A nanobody against an EVE domain-containing protein from Serratia

We begin with a nanobody that sits with all three of its CDR loops against its target, an EVE domain-containing protein from Serratia. The target sequence used here may be a single domain of that protein.

The starting nanobody: EVQLVESGGGVVQPGGSLRLSCVASRIDFSKNMMAWYRQTPGNQRDWLATIAASGRLSYADSVKGRFTVSRDNAKNTVYLQMNSLRPEDTALYYCRDLNTHYWGQGTLVTVSS

The target: MNKTPFWILLAREGETTDGRYISAEKLIALAENYSCQRYQAIVRAGYDRKEYLVNLGNVIEVKSEVENDNVCLYALIEPNELWFNYRSRDYLERIQIFPAIEFVEESNALGKKRVDSSVVGVTLTDKPVIKNLQPLNKFMLME

A model of the two together, with the target as the first chain:
């Protein structure tokens, strides 16, 4: 199994499919606040139709980049062996798989909100709410 | 190296106005996304406003309607116009180049009666 880390496009600045907005500032803060030494975020996916989530790998770094006047958030993924066995080849040829970012916000108790968010995980999905992400299928079919 | 130099800070009364400037050097300023932040002692830097290379603007809720960010690409300068200043706006104000992640040195704004 290839365990060489690879970068994925985790999120983009802009309006989501469900009408929310992802700001440039939020993405930059998520990149700055992430440390896998403080909290090791993982990639998770459903094992079957039950509520079980299996660990497919580690998020070892998060960075932001400005591309074409738009902020993008990238995550460096260290896959484990289950990453390459998550779905069959036939499934991956029919269904595109995307990352779904998971993060928490910390706010001060005095009623002021701070952008103190940290990435806490990545869930795999075939129905992303963040637009214009890249499918992850090529990283699951590597030979 | 990228260099960002803020200026225009000072002491003002509540309700007053100030205009901050940030002059950039050694970057392709016209293509870079620029932002303003502020920091009070013991706290993280808080984002205030962003101006994209295209001129697209965004503001933190705490300053929306009171602060205006603008840029002059001919002068490699980004501005922060601050109106209706309040004591809670007292902070060290920084500009930041979001493409390179460099910060300026900061300029102090004090709002006191």
């Amino acid at each position: 199994m290839n365990k060489t880390p690879f970068w994925i496009l985790l999120a983009r600045e802009g309006e989501t499919t469900d009408g929310r907005y992802i700001s440039a500032e939020k993405l930059i803060a998520l990149a700055e606040n992430y440390s896998c030494q403080r909290y090791q975020a993982i990639v998770r996916a459903g094992y079957d139709r039950k509520e079980y989530l299996v660990n497919l790998g580690n998020v070892i770094e998060v960075k932001s980049e400005v591309e074409n006047d738009n902020v993008c958030l990238y995550a460096l993924i260290e896959p484990n062996e289950l990453w390459f066995n998550y779905r069959s080849r036939d499934y991956l040829e029919r269904i595109q798989i995307f990352p779904a970012i998971e993060f928490v916000e910390e706010s001060n108790a005095l009623g002021k909100k701070r952008v103190d968010s940290s990435v806490v995980g990545v869930t795999l999905t075939d129905k992303p709410v963040i637009k214009n992400l890249q499918p992850l299928n090529k990283f699951m079919l590597m030979e | 190296e990228v260099q960002l130099v803020e200026s225009g800070g000072g002491v003002v009364q509540p309700g007053g106005s100030l205009r901050l400037s940030c002059v950039a050097s050694r970057i392709d300023f016209s293509k870079n996304m620029m932002a303003w932040y502020r920091q009070t002692p013991g706290n993280q830097r808080d984002w205030l406003a962003t101006i994209a290379a295209s001129g697209r603007l965004s503001y933190a809720d705490s300053v929306k309607g009171r602060f205006t960010v603008s840029r002059d690409n001919a002068k490699n300068t980004v501005y922060l116009q601050m109106n209706s200043l309040r004591p809670e706006d007292t902070a060290l104000y920084y500009c930041r180049d979001l493409n390179t992640h460099y910060w300026g040195q900061g300029t102090l704004v004090t709002v006191s009666s």

Residues are numbered sequentially along each chain, without an antibody numbering scheme. All the structures are computed, and every change in binding is a prediction, with no measurement behind it.

The nanobody meets a surface that mixes acidic and hydrophobic side chains. From CDR1, M33 rests against the target's V66 and V71. In CDR2, A53 and S54 hydrogen-bond to the target's D69, while R56 reaches the D69 backbone and forms a salt bridge with the target's E13. From CDR3, R96 pairs with the target's E32, and L98 and N99 lean on its I28 and V66, respectively. The framework joins in too, with W47 against the target's E25 and Q44 hydrogen-bonded to its D116.

Each candidate makes one replacement in the best nanobody so far, which we call the template.

1. We start with R56K in CDR2, which is predicted to bind more weakly. Like arginine, the lysine forms a salt bridge with the target's E13 and a hydrogen bond to the backbone of its D69, so the contacts do not explain the loss. The starting design remains the template.

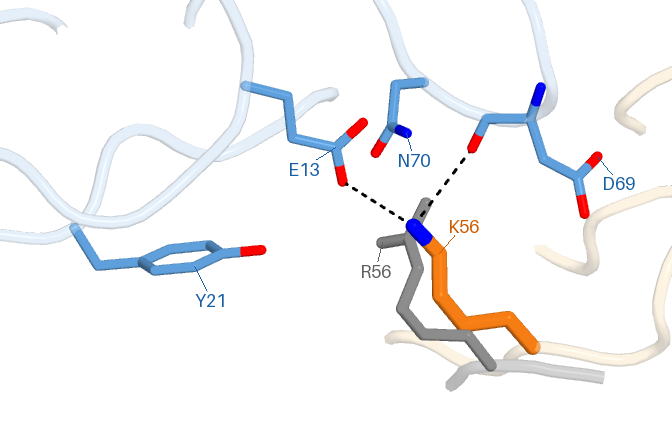
R56K beside the target's E13, Y21, D69 and N70, with the old side chain in gray, the new one in orange and target residues in blue. The close-ups each come from a single predicted structure, whose polar contacts are dashed; the text counts only contacts that most of the models share.

2. T50I, also in CDR2, brings a predicted gain. Threonine makes no lasting contact with the target, whereas isoleucine settles against A24 and E25 on a target helix. The larger, nonpolar side chain probably fills space beside the alanine's methyl group and the carbon stem of the glutamate. We carry T50I forward in the template.

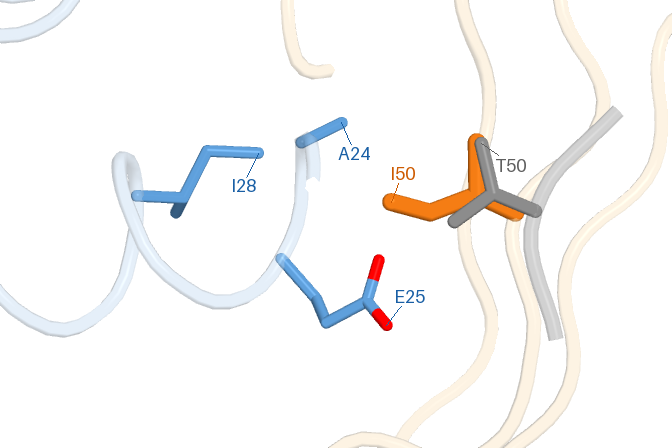
T50I with the target's A24, E25 and I28.

3. Now R56K is made with I50 in place, and predicted binding is essentially unchanged. The salt bridge to the target's E13 survives, while the hydrogen bond moves from the backbone of its D69 to its Y21. That may be an even trade, and it shows that one replacement can fare differently on different templates. We keep R56.

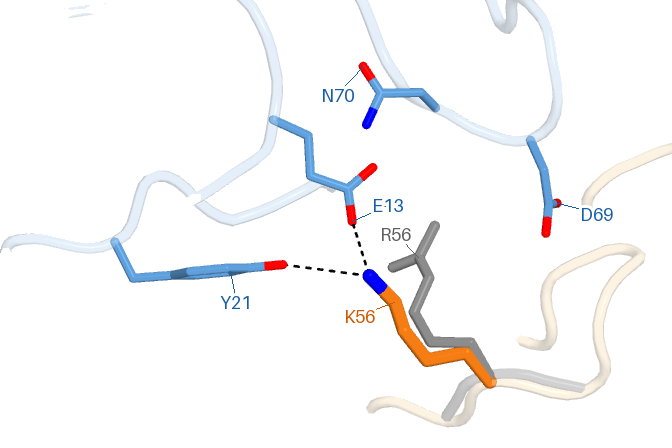
R56K among the target's E13, Y21, D69 and N70.

4. The CDR2 replacement S58T comes out level with the template in the prediction. Serine here donates a hydrogen bond to the target's E25, and threonine has no steady contact. That bond therefore seems to be worth little on its own. The template keeps S58.

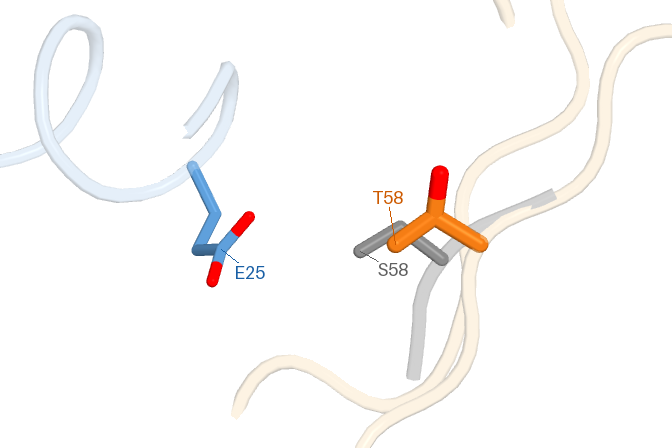
S58T next to the target's E25.

5. With R56Y, we see a large predicted loss. Arginine holds the target's E13 and the backbone of its D69, but this candidate cannot be placed on the target with confidence, so its contacts are unknown. Tyrosine is uncharged and cannot form a salt bridge, which is a plausible cause. R56 stays.

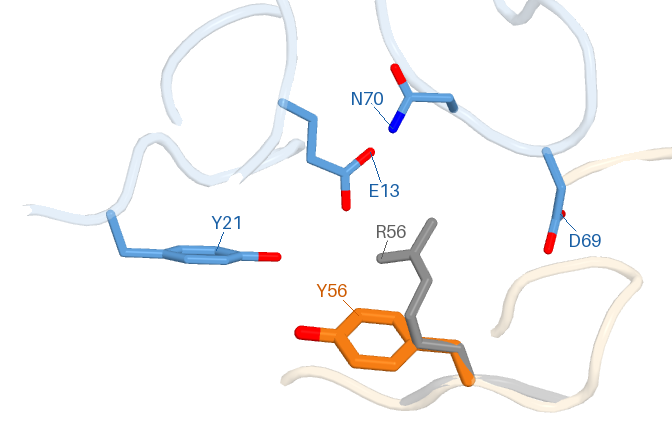
R56Y laid onto the template's pose, with the target's E13, Y21, D69 and N70.

6. Turning to CDR1, M33N underperforms badly in silico. Methionine lies against V66 and V71, on the target's strands, and no reliable binding arrangement emerges with asparagine. A shorter, polar amide is presumably a poor partner for two valines, so the template retains M33.

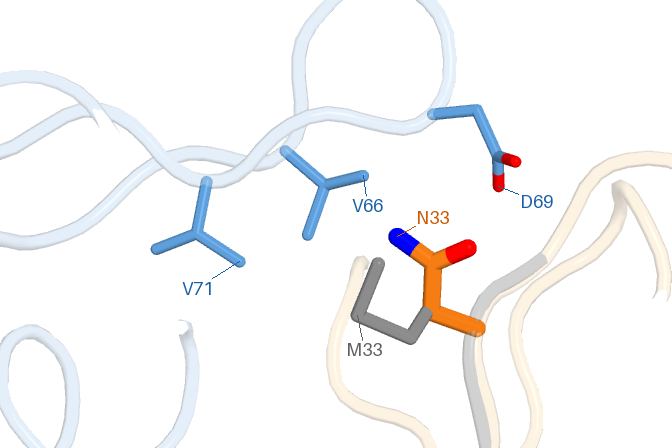
M33N superimposed on the template's pose, near the target's V66, D69 and V71.

7. In CDR3, R96N is predicted to bind far more weakly. Arginine forms a salt bridge with E32 on the helical part of the target; with asparagine, the nanobody's position is uncertain. The replacement gives up both charge and reach, suggesting that this ion pair is an important anchor. We leave R96 in place.

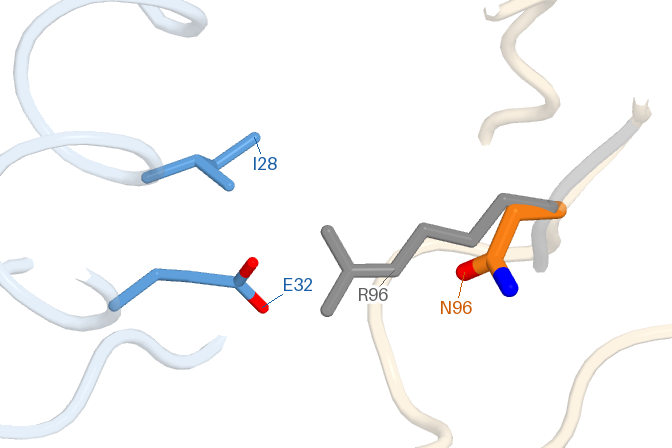
R96N laid over the template's pose, with the target's I28 and E32.

8. I50V comes out behind in the prediction. Isoleucine touches the target's A24 and E25, while valine, one carbon smaller, holds on to neither. Valine is about the size of the original threonine, which also lacks these contacts, so the position appears to need reach as well as nonpolar character. I50 remains.

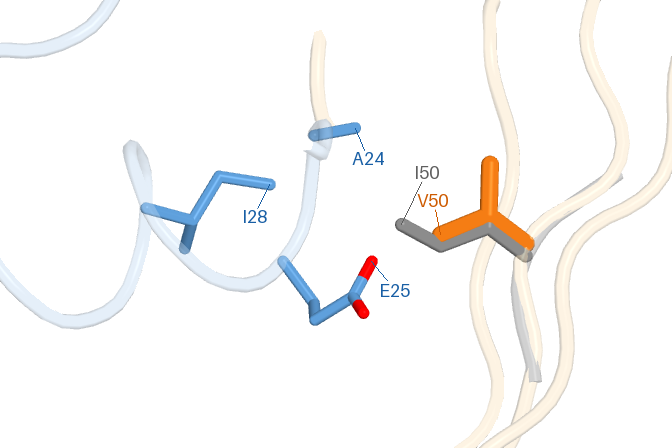
I50V alongside the target's A24, E25 and I28.

9. The candidate with R56G falls far behind the template in silico. Glycine removes the side chain that engages the target's E13 and D69, and the modelling finds no trustworthy placement for the nanobody. As with tyrosine, the missing charge is a likely cause, though extra backbone flexibility could contribute. The template is unchanged.

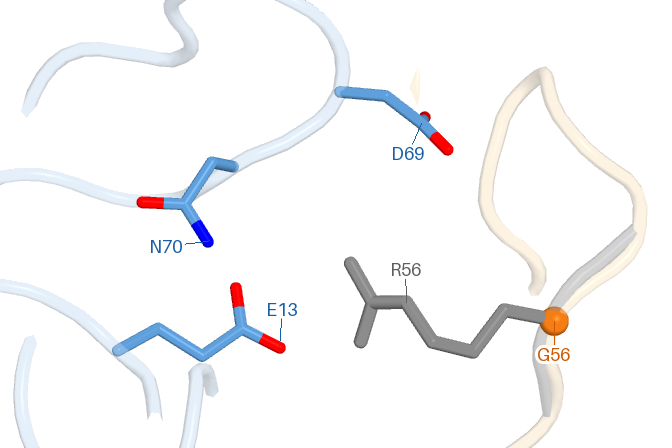
R56G placed on the template's pose, beside the target's E13, D69 and N70.

10. S58V produces a large predicted loss. The hydrogen bond to the target's E25 disappears, valine finds no stable contact, and the nanobody's I50 also comes away from E25. Threonine gives up the same bond without penalty, so that bond alone cannot be the explanation. Because valine has a methyl where threonine has a hydroxyl, we can infer that a polar group suits this spot and may help preserve the neighbouring packing. We stay with S58.

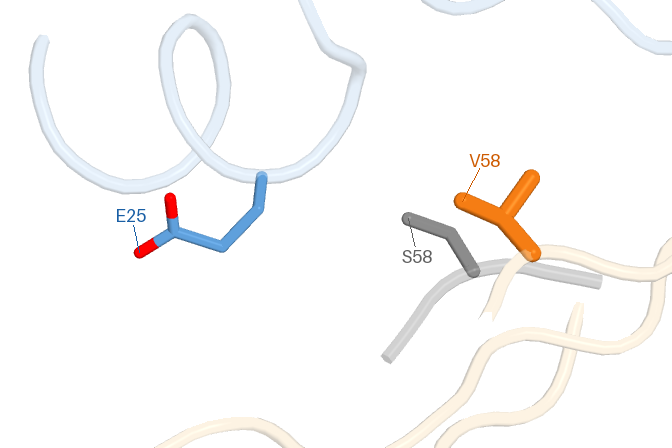
S58V with the target's E25.

11. For R56N, predicted binding is much weaker. Arginine's links to the target's E13 and D69 are gone, and asparagine establishes nothing steady in their place. An ability to hydrogen-bond is apparently not enough when the side chain is short and neutral. The template keeps its arginine.

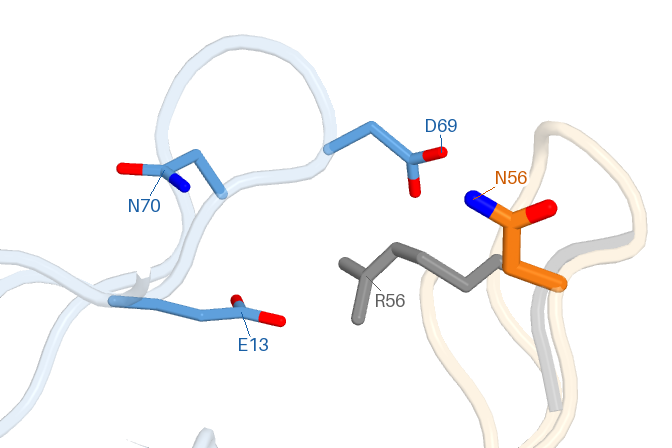
R56N near the target's E13, D69 and N70.

12. M33Y underperforms by a wide margin in silico. Methionine fits against the target's V66 and V71, whereas the tyrosine candidate yields no dependable model of the complex. A rigid ring may be too bulky here. Taken with M33N, this suggests that the site prefers a flexible, nonpolar side chain of moderate size. M33 is retained.

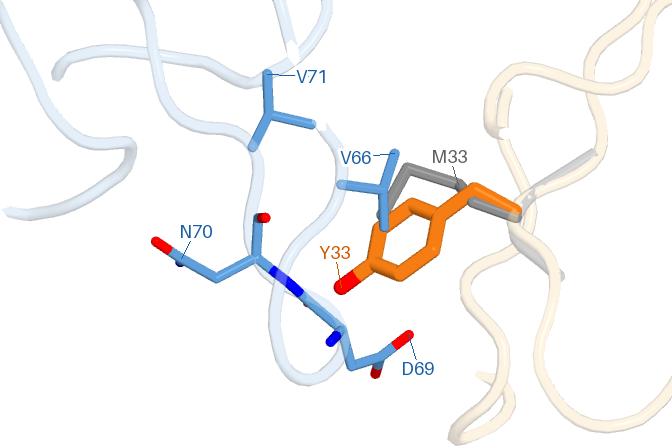
M33Y overlaid on the template's pose, with the target's V66, D69, N70 and V71.

13. Back in CDR2, S54G is predicted to bind more tightly. Serine hydrogen-bonds to the target's D69 through both backbone and side chain, and glycine keeps only the backbone bond. The contacts alone do not account for a gain; perhaps glycine lets the loop turn more comfortably around D69. S54G joins T50I in the template.

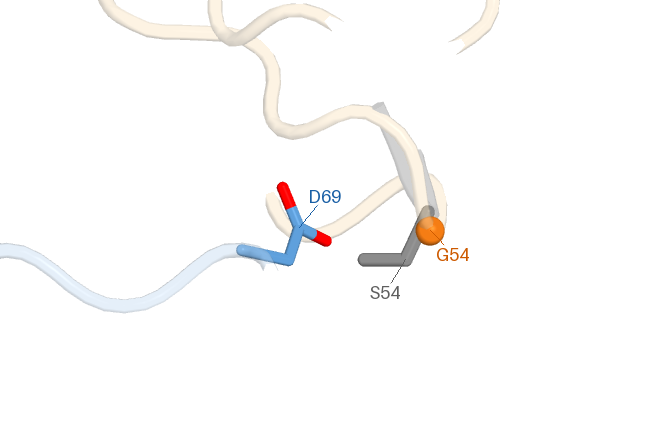
S54G beside the target's D69.

14. A52Y, in the same loop, outperforms the template in silico. Alanine only grazes the target's D69, but tyrosine lies against both D69 and E13 and hydrogen-bonds to E13. Its neighbours adjust as well: the nanobody's M33 adds contacts with the target's D69 and N70, and R56 exchanges its bond to the D69 backbone for one to the target's Y21. The gain plausibly comes from a ring that fills unused space while offering a hydroxyl to an acidic partner. We carry A52Y forward.

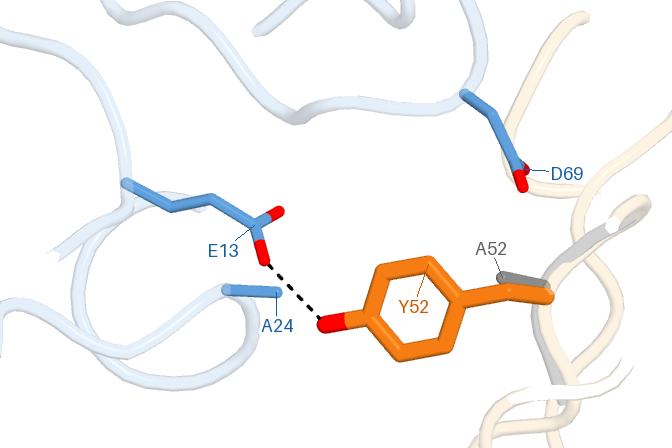
A52Y with the target's E13, A24 and D69.

15. On this template, S58T makes no appreciable difference to predicted binding. Serine now only brushes the target's E25, and threonine has no persistent contact, so there seems to be little to lose while a hydroxyl remains. The template keeps S58.

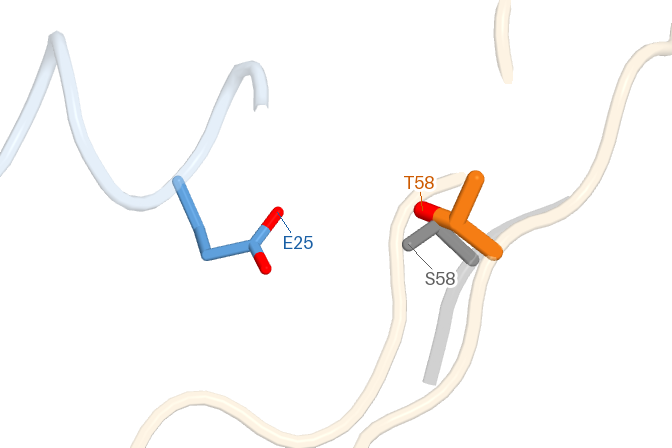
S58T alongside the target's E25.

The best design overall thus carries T50I, A52Y and S54G, all in CDR2. It is predicted to bind far more tightly than the starting nanobody, and its interface is modelled with confidence.

Its sequence: EVQLVESGGGVVQPGGSLRLSCVASRIDFSKNMMAWYRQTPGNQRDWLAIIYAGGRLSYADSVKGRFTVSRDNAKNTVYLQMNSLRPEDTALYYCRDLNTHYWGQGTLVTVSS

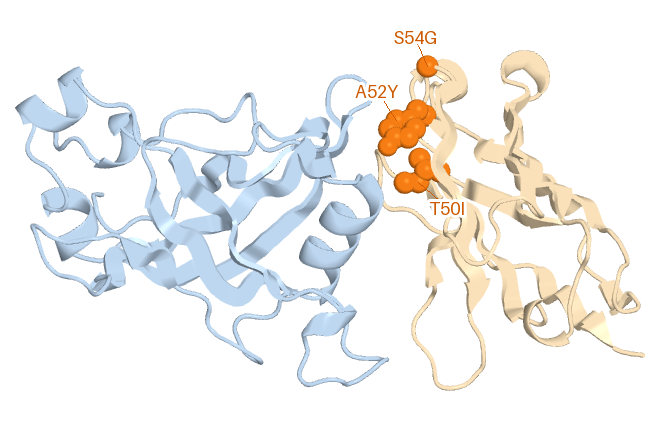
The whole final complex, with the target in pale blue, the nanobody in pale orange and the side chains that differ from the start as orange spheres.

So what does this target want from a binder? First, the predictions favor long, positively charged side chains facing its glutamates: the nanobody's R56 opposite E13, and R96 opposite E32. Every neutral replacement tried at those positions brings a large predicted loss, and lysine at 56 at best matches arginine.

Second, they favor packing groups of a suitable size. In the nanobody, that means methionine at 33 against the target's V66 and V71, isoleucine at 50 against its A24 and E25, and tyrosine at 52 against its E13 and D69. They also favor glycine at 54, with the backbones of A53 and G54 holding the target's D69. The nanobody's W47, L98, N99 and H101 complete the modelled interface, meeting the target's E25, I28, V66 and the backbone of S64, respectively, though no candidate tests them.

Finally, the predictions argue against asparagine or tyrosine at nanobody position 33, and against shortening the side chain at 50. At 58, they favor a small side chain with a hydroxyl, either serine or threonine, over the nonpolar valine.